Mutations in a minibinder against an IrrE N-terminal-like domain protein

A lysine stands out on one strand of the target, a charged side chain in a site rich in aromatic and aliphatic residues. The target is an IrrE N-terminal-like domain-containing protein from Eubacteriales, and the binder is a 71-residue minibinder that meets its strands and adjoining loops with two helices. All structures and binding effects here are computed, and confirming them would take experiments.

Target sequence: MNNIRIPKLVSFLKRKYGTDDPEEIADYLGVTIIRMPLEDVVAGFYKLLKRRKYIFLNSDIDDDVFLRVVLAHELGHAIMHPKENCTFMKSKTLLLTSRIEKQANIFAAYLLIDDDMLEEFSGYTEEQFCNCTGFPSELLDLRLV

Starting binder sequence: GPVNEALLSPAERAERASNRKFVPRTKARVVANRAELARLKGTGGRKGERAVTKMIGILLTFIKELEDILD

A model of the two together, with the target as the first chain:
Amino acid sequence: MNNIRIPKLVSFLKRKYGTDDPEEIADYLGVTIIRMPLEDVVAGFYKLLKRRKYIFLNSDIDDDVFLRVVLAHELGHAIMHPKENCTFMKSKTLLLTSRIEKQANIFAAYLLIDDDMLEEFSGYTEEQFCNCTGFPSELLDLRLV
Amino acid sequence: GPVNEALLSPAERAERASNRKFVPRTKARVVANRAELARLKGTGGRKGERAVTKMIGILLTFIKELEDILD
């Protein structure tokens, strides 16, 4: 039930704001993005403090595509789980099965991998897709379910 | 501050401990951004000056909000 609603939410956001860029969507929603060094195991986190929504991204990470995935995931929390403090761990979060983490992962997958991209890469193996896009295979897996 | 920590849950105490770690880290980021602003003023990069000034304001607001909930 709830996972069926996430693709519609993503489509609504893209149409409303005219963009699929998670940074632009965050700006429209008043979500503040801060890039700074974090603990090594932490890729990013979402925090609601007083009335302000913050997304932190670990600036020590050199993989910009991965940071976009983290941003899209944390944006999912800011929208769907606004009162939950949530942390993205570098090696584990895309594999988590808890309800709120899975929902944020599905949100990121639908935001970043649209139907046009799937058509463009029609006939590619998962390995070929990931090599070309830089996306983790777990993200594609979530998009295809 | 005046919060009676004995009344907090383990999760609430852990969150406060995490927030305490962010205060000095975020203050260090303000220092770094102030140094970058000084460098940009020396080069005449007005677009960069506005962006860094905005980020300093955001970081200071975050620090103030953290300190308020820790007091």

That lysine is target K47, which forms a salt bridge with binder E15 and a hydrogen bond with binder N19. Each variant mutates the binder and is compared with the working design, the best one so far.

Variant 1. M55W enlarges a helix 2 methionine that only grazes target I33. Carrying M55W, the binder is predicted to be weaker than the working design, so M55 stays. No reliable bound arrangement emerges, which leaves the cause open, although a rigid indole may not fit where a flexible chain does.

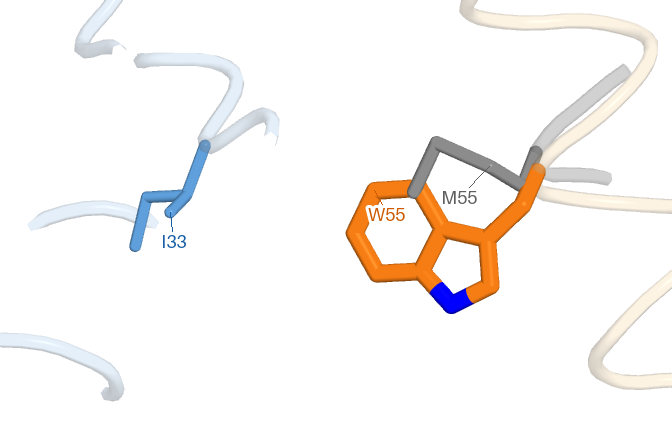
M55W beside target I33, with the old side chain gray, the new one orange and the target's residues blue. These views use one predicted model apiece and draw its polar contacts as dashes; some don't hold up in repeat predictions, and the text doesn't count them.

Variant 2. E65I replaces a helix 2 glutamate that lies against target L49, K50 and R52, salt-bridging R52 and hydrogen-bonding to Y54. With E65I installed, the binder is expected to prove inferior, and the mutation is dropped. Its placement on the target is uncertain. Isoleucine may give up the polar bonds while adding awkward, branched bulk.

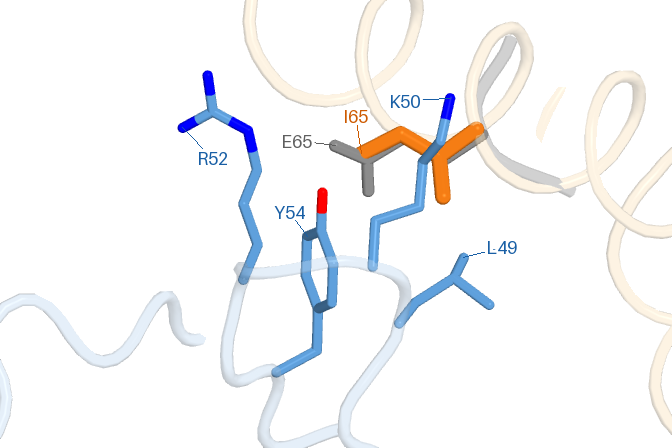
E65I overlaid on the earlier design's pose, with target L49, K50, R52 and Y54.

Variant 3. R29E reverses the charge of a helix 1 arginine resting on target M36 and P37. Note on R29E: predicted binding goes down, and the working design stands. The new contacts cannot be assigned, but a carboxylate plausibly makes a poor neighbour for this nonpolar patch.

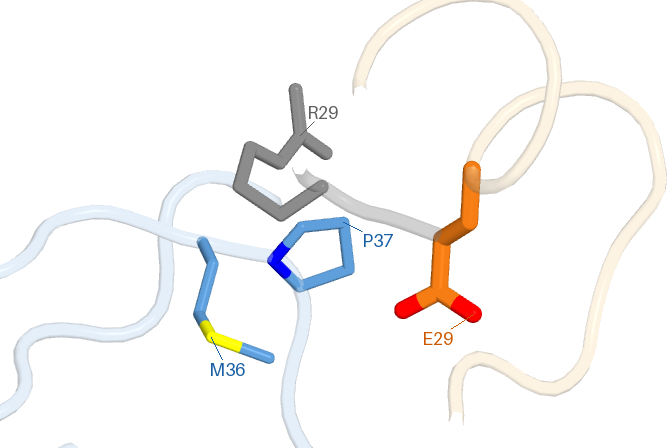
R29E overlaid on the earlier design's pose, with target M36 and P37.

Variant 4. F22L removes an aromatic ring on helix 1 that sits against target F45. The variant's modelled engagement with the target intensifies, and it becomes the working design. L22 still meets F45, which suggests that hydrophobic fit matters here more than a ring. Elsewhere, binder E15, R25 and D68 gain packing against target N85, L38 and K50, respectively. Binder R25 loses its salt bridge to target E39, and binder E65 its packing on target R52.

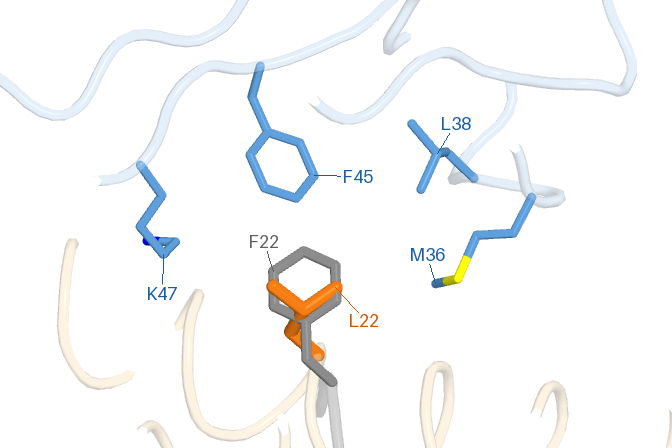
F22L among target M36, L38, F45 and K47.

Variant 5. F62M changes a helix 2 phenylalanine nestled among target K47, L49, Y54 and F56. The substitution reduces predicted affinity and is not kept. M62 holds these contacts except K47. Binder S18 and L22 gain contacts, while binder R25 slips off target E39 and binder I58 off target I34. A flexible methionine may seat the helix less firmly.

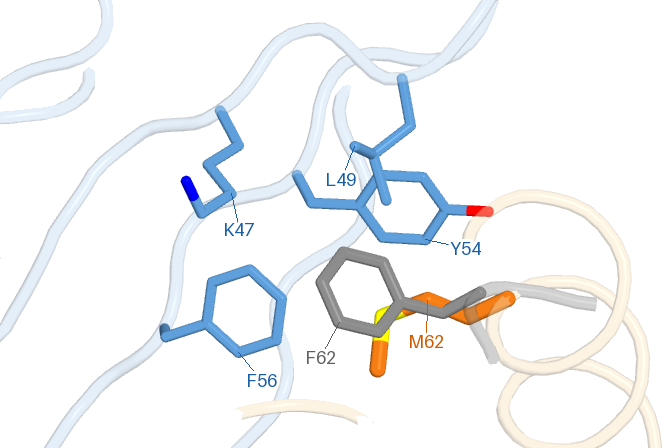
F62M with target K47, L49, Y54 and F56.

Variant 6. E15I and R25H come together on helix 1. E15 pairs with target K47 and both touches and hydrogen-bonds to target N85, while R25 lies along target M36, L38 and E39. In this variant the computed interaction is greatly weakened, and neither mutation is retained. I15 keeps only the packing on N85, and H25 trades its packing for a hydrogen bond to the backbone of target P37. Losing the glutamate's polar bonds is a plausible cost, but the two effects cannot be separated.

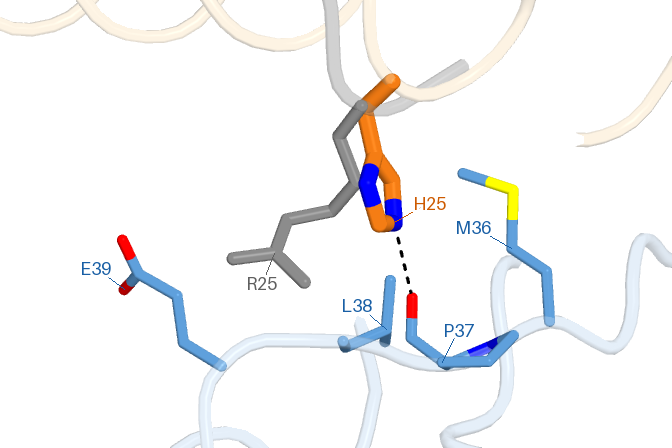
R25H with target M36, P37, L38 and E39.

Variant 7. N19S and E65H alter one residue on each helix. N19 hydrogen-bonds to target K47, and E65 touches target L49, K50 and Y54, with polar bonds to R52 and Y54. Carrying both, the binder is predicted to be much weaker than the working design, which is unchanged. The complex is too uncertain to read. Serine may fall short of K47, or the histidine ring may crowd its neighbours.

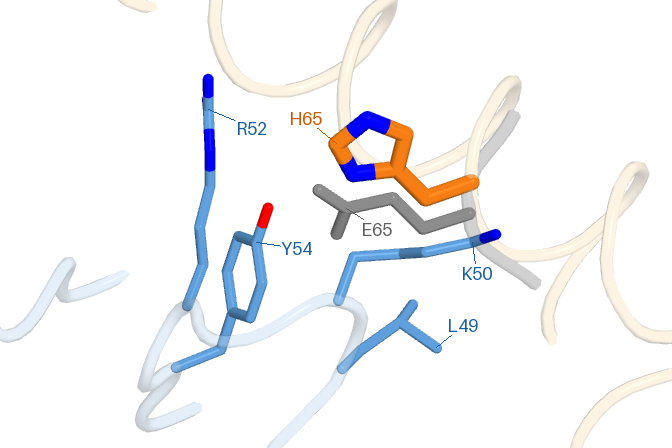
E65H with target L49, K50, R52 and Y54.

Variant 8. F62E and D68K both fall on helix 2, where F62 contacts target K47, L49, Y54 and F56, and D68 forms a salt bridge with target K50. With these installed, the binder is expected to prove far inferior, and both are discarded. No dependable pose results. Burying a carboxylate among hydrophobic groups and facing K50 with another lysine could each be costly.

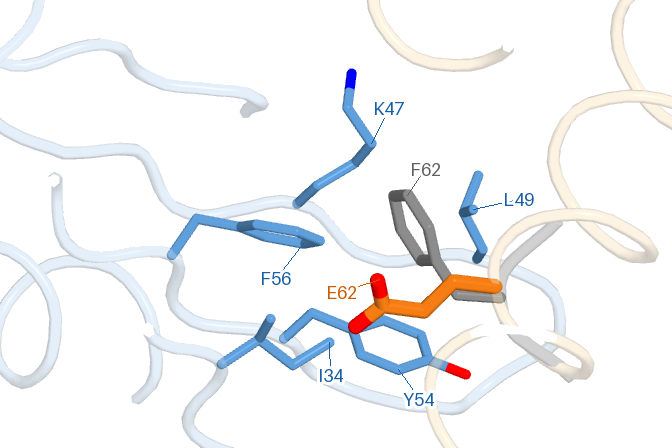
F62E overlaid on the earlier design's pose, with target I34, K47, L49, Y54 and F56.

Variant 9. R29T and E65S shorten the helix 1 arginine on target M36 and P37 and the helix 2 glutamate bonded to target R52 and Y54. Note on this pair: predicted binding goes up sharply, and both enter the working design. T29 touches M36, as binder T26 now does, while binder E15 loses its packing on target N85. S65 rests against target L49 and K50 without the old polar bonds, so those appear dispensable here. Smaller side chains may let the helices settle better, though neither mutation can be credited alone.

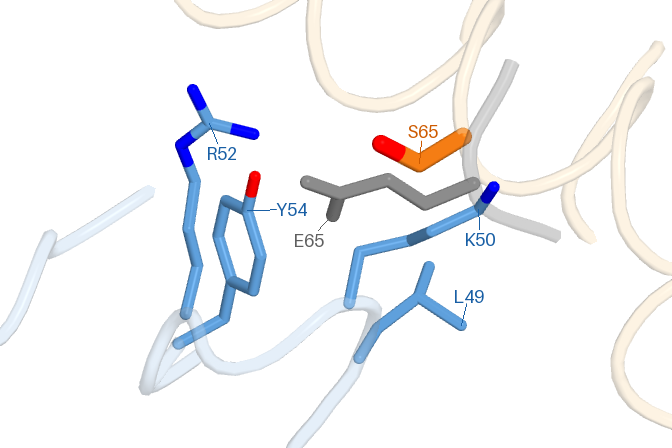
E65S with target L49, K50, R52 and Y54.

Variant 10. L22N puts an amide in place of the helix 1 leucine on target F45. The variant's modelled engagement fades steeply, so L22 remains. The binder cannot be placed with confidence. Since asparagine is close to leucine in size, its polarity is the likelier problem beside an aromatic ring.

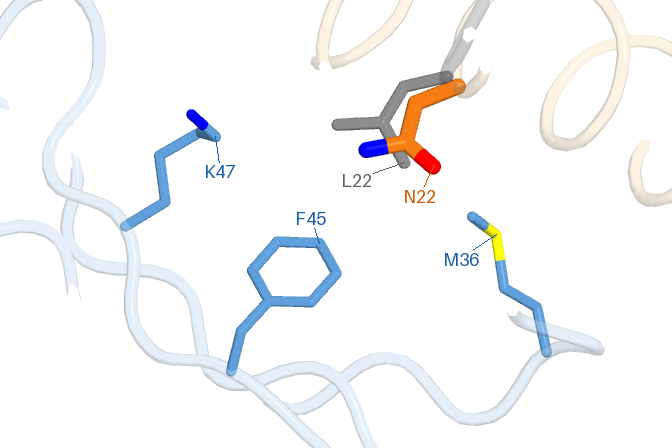
L22N with target M36, F45 and K47.

Variant 11. E15L and T61P replace the helix 1 glutamate bonded to target K47 and N85 and a helix 2 threonine leaning on target R52. In this variant the predicted interaction is much weakened, and the pair is set aside. L15 touches N85 without polar bonds, and P61 makes no lasting contact. The missing salt bridge could be responsible, as could proline's tendency to disrupt a helix.

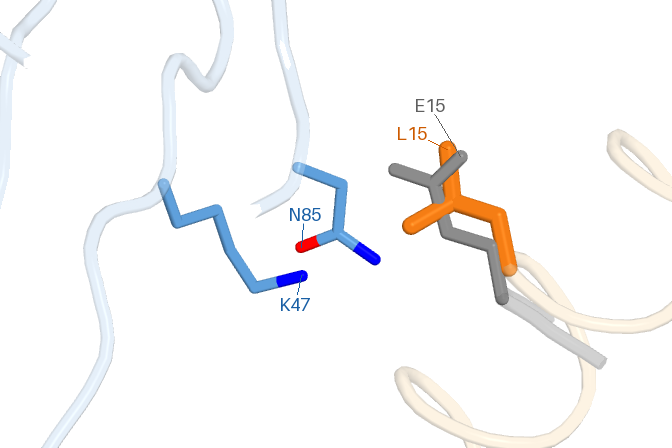
E15L with target K47 and N85.

Variant 12. T26E and T29K add charges at two helix 1 threonines that contact target M36. Carrying them, the binder is predicted to be far weaker, so both threonines stay. There is no trustworthy pose to inspect, but long, charged side chains may be hard to accommodate together around the methionine.

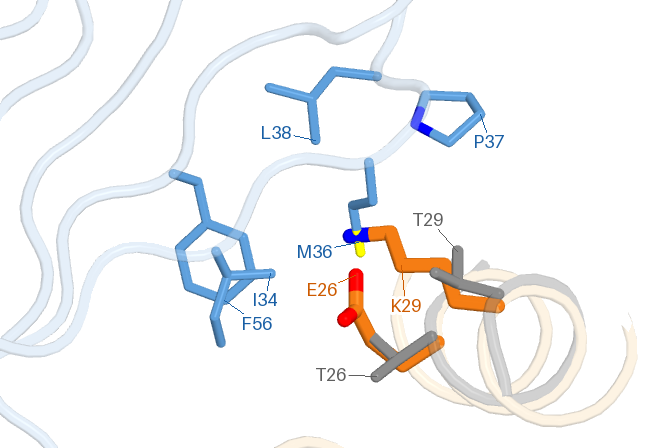
T26E and T29K overlaid on the earlier design's pose, with target I34, M36, P37, L38 and F56.

Variant 13. L59R changes a helix 2 leucine that lies against target I34. With L59R installed, the binder is expected to prove markedly inferior, and L59 is retained. The bound geometry is unresolved. Arginine presumably brings too much length and charge to a hydrophobic strand residue.

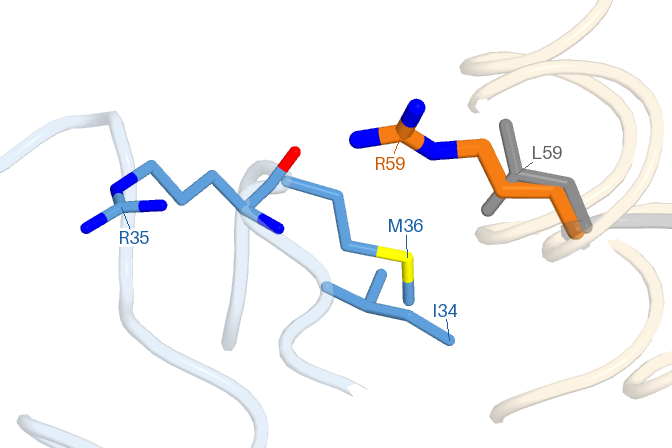
L59R overlaid on the earlier design's pose, with target I34, R35 and M36.

Variant 14. F62Y adds a hydroxyl to the helix 2 ring that touches target K47, L49, Y54 and F56. Note on F62Y: computed binding goes down a long way, and the mutation is rejected. Y62 exchanges K47 for target I34 and keeps the rest, which hardly explains so large a drop. The hydroxyl may be crowded or buried without a partner.

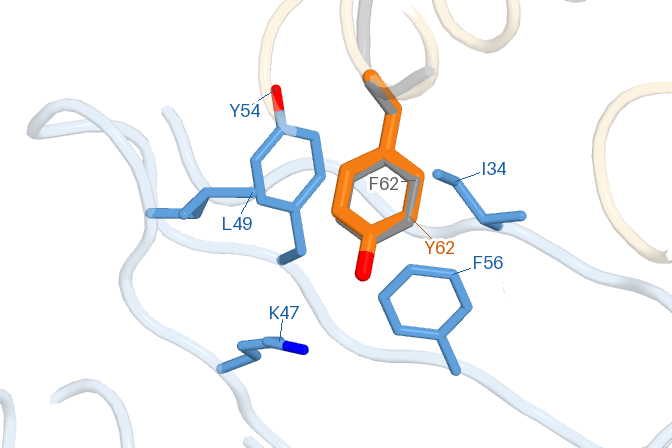
F62Y with target I34, K47, L49, Y54 and F56.

Variant 15. F62V swaps that same ring, on target K47, L49, Y54 and F56, for a small branched side chain. The variant's predicted engagement intensifies, making it the working design. V62 touches only Y54 and F56. Binder S18 gains a hydrogen bond to K47, binder L22 packs against that lysine, and binder E15 regains its packing on target N85. Meanwhile binder T26 leaves target M36, and binder S65 leaves L49. The S18 and L22 gains also appear with methionine, so valine's compact, nonpolar shape may be what sets it apart.

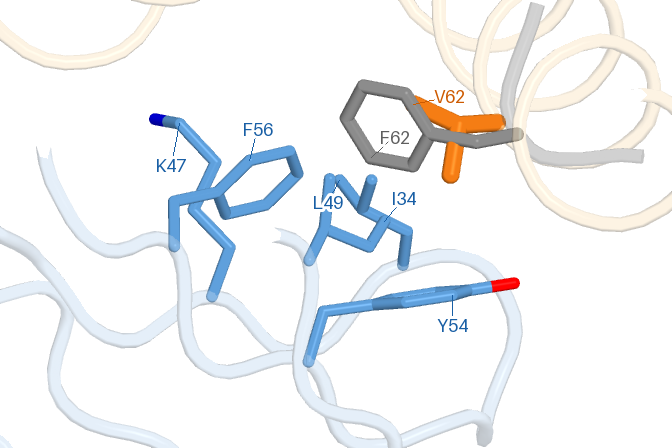
F62V with target I34, K47, L49, Y54 and F56.

Variant 16. L59V shortens the helix 2 leucine on target I34. The substitution reduces computed affinity and is not carried forward. V59 only brushes I34, although binder T26 returns to target M36. Valine seems to lack the reach this hydrophobic contact needs.

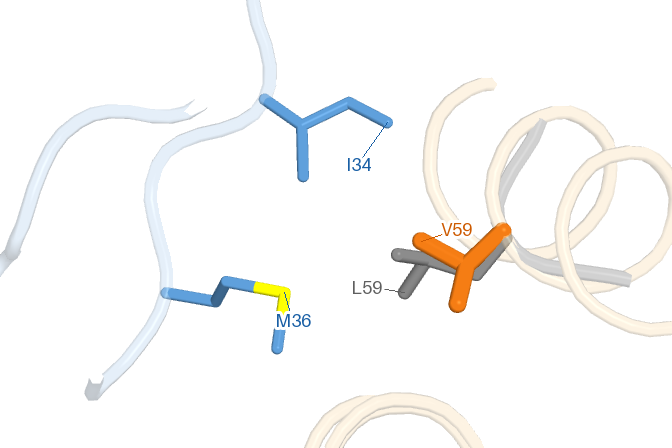
L59V with target I34 and M36.

Variant 17. R25Q removes the charge of the helix 1 arginine lying on target L38 and E39. In this variant the modelled interaction is roughly preserved, and the working design keeps R25. Q25 merely skims target M36, L38 and E39, suggesting that the arginine's contacts add little.

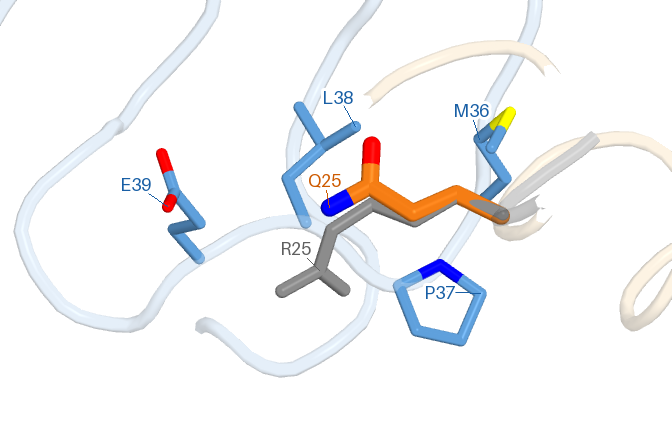
R25Q with target M36, P37, L38 and E39.

Variant 18. R25M gives the same position, beside target L38 and E39, a nonpolar chain. Carrying R25M, the binder is predicted to be about as strong as the working design, which stays as it is. M25 rests on L38, and binder M55 loses its contact with target I34. A positive charge again seems unnecessary at position 25.

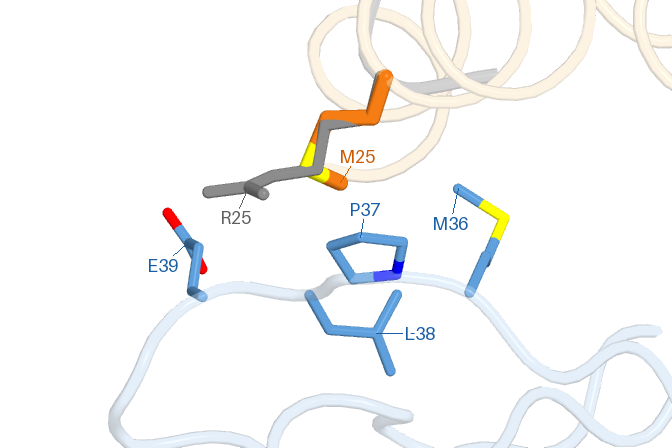
R25M with target M36, P37, L38 and E39.

The best design overall is variant 15, which carries F22L, R29T, F62V and E65S. It is predicted to bind far better than the start, and its interface is modelled with confidence.

Final binder sequence: GPVNEALLSPAERAERASNRKLVPRTKATVVANRAELARLKGTGGRKGERAVTKMIGILLTVIKSLEDILD

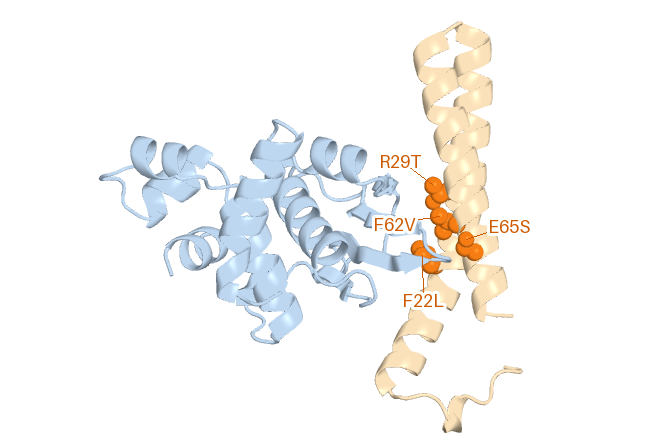
The final complex, with the target pale blue, the binder pale orange and the side chains that differ from the start as orange spheres.

The predictions favor a core of modestly sized aliphatic side chains against the target's strands. Binder L22 covers target F45, K47 and F56, and binder V62 meets target Y54 and F56. Binder M55, I58 and L59 gather on target I34, where position 59 appears to need leucine's reach. Small residues at binder positions 29 and 65, facing target M36 and K50, are favored as a pair.

Around that core, the favored design holds target K47 with binder E15, S18 and N19. It also pairs binder D68 with target K50 and binder K21 with target E39, and covers target L49 with binder L66 and I69, although no variant isolates these contributions. Binder position 25 accepts arginine, glutamine or methionine. The predictions disfavor polar or charged groups at binder positions 22, 59 and 62, as well as methionine at 62, tryptophan at 55, isoleucine at 65 and glutamate at 29.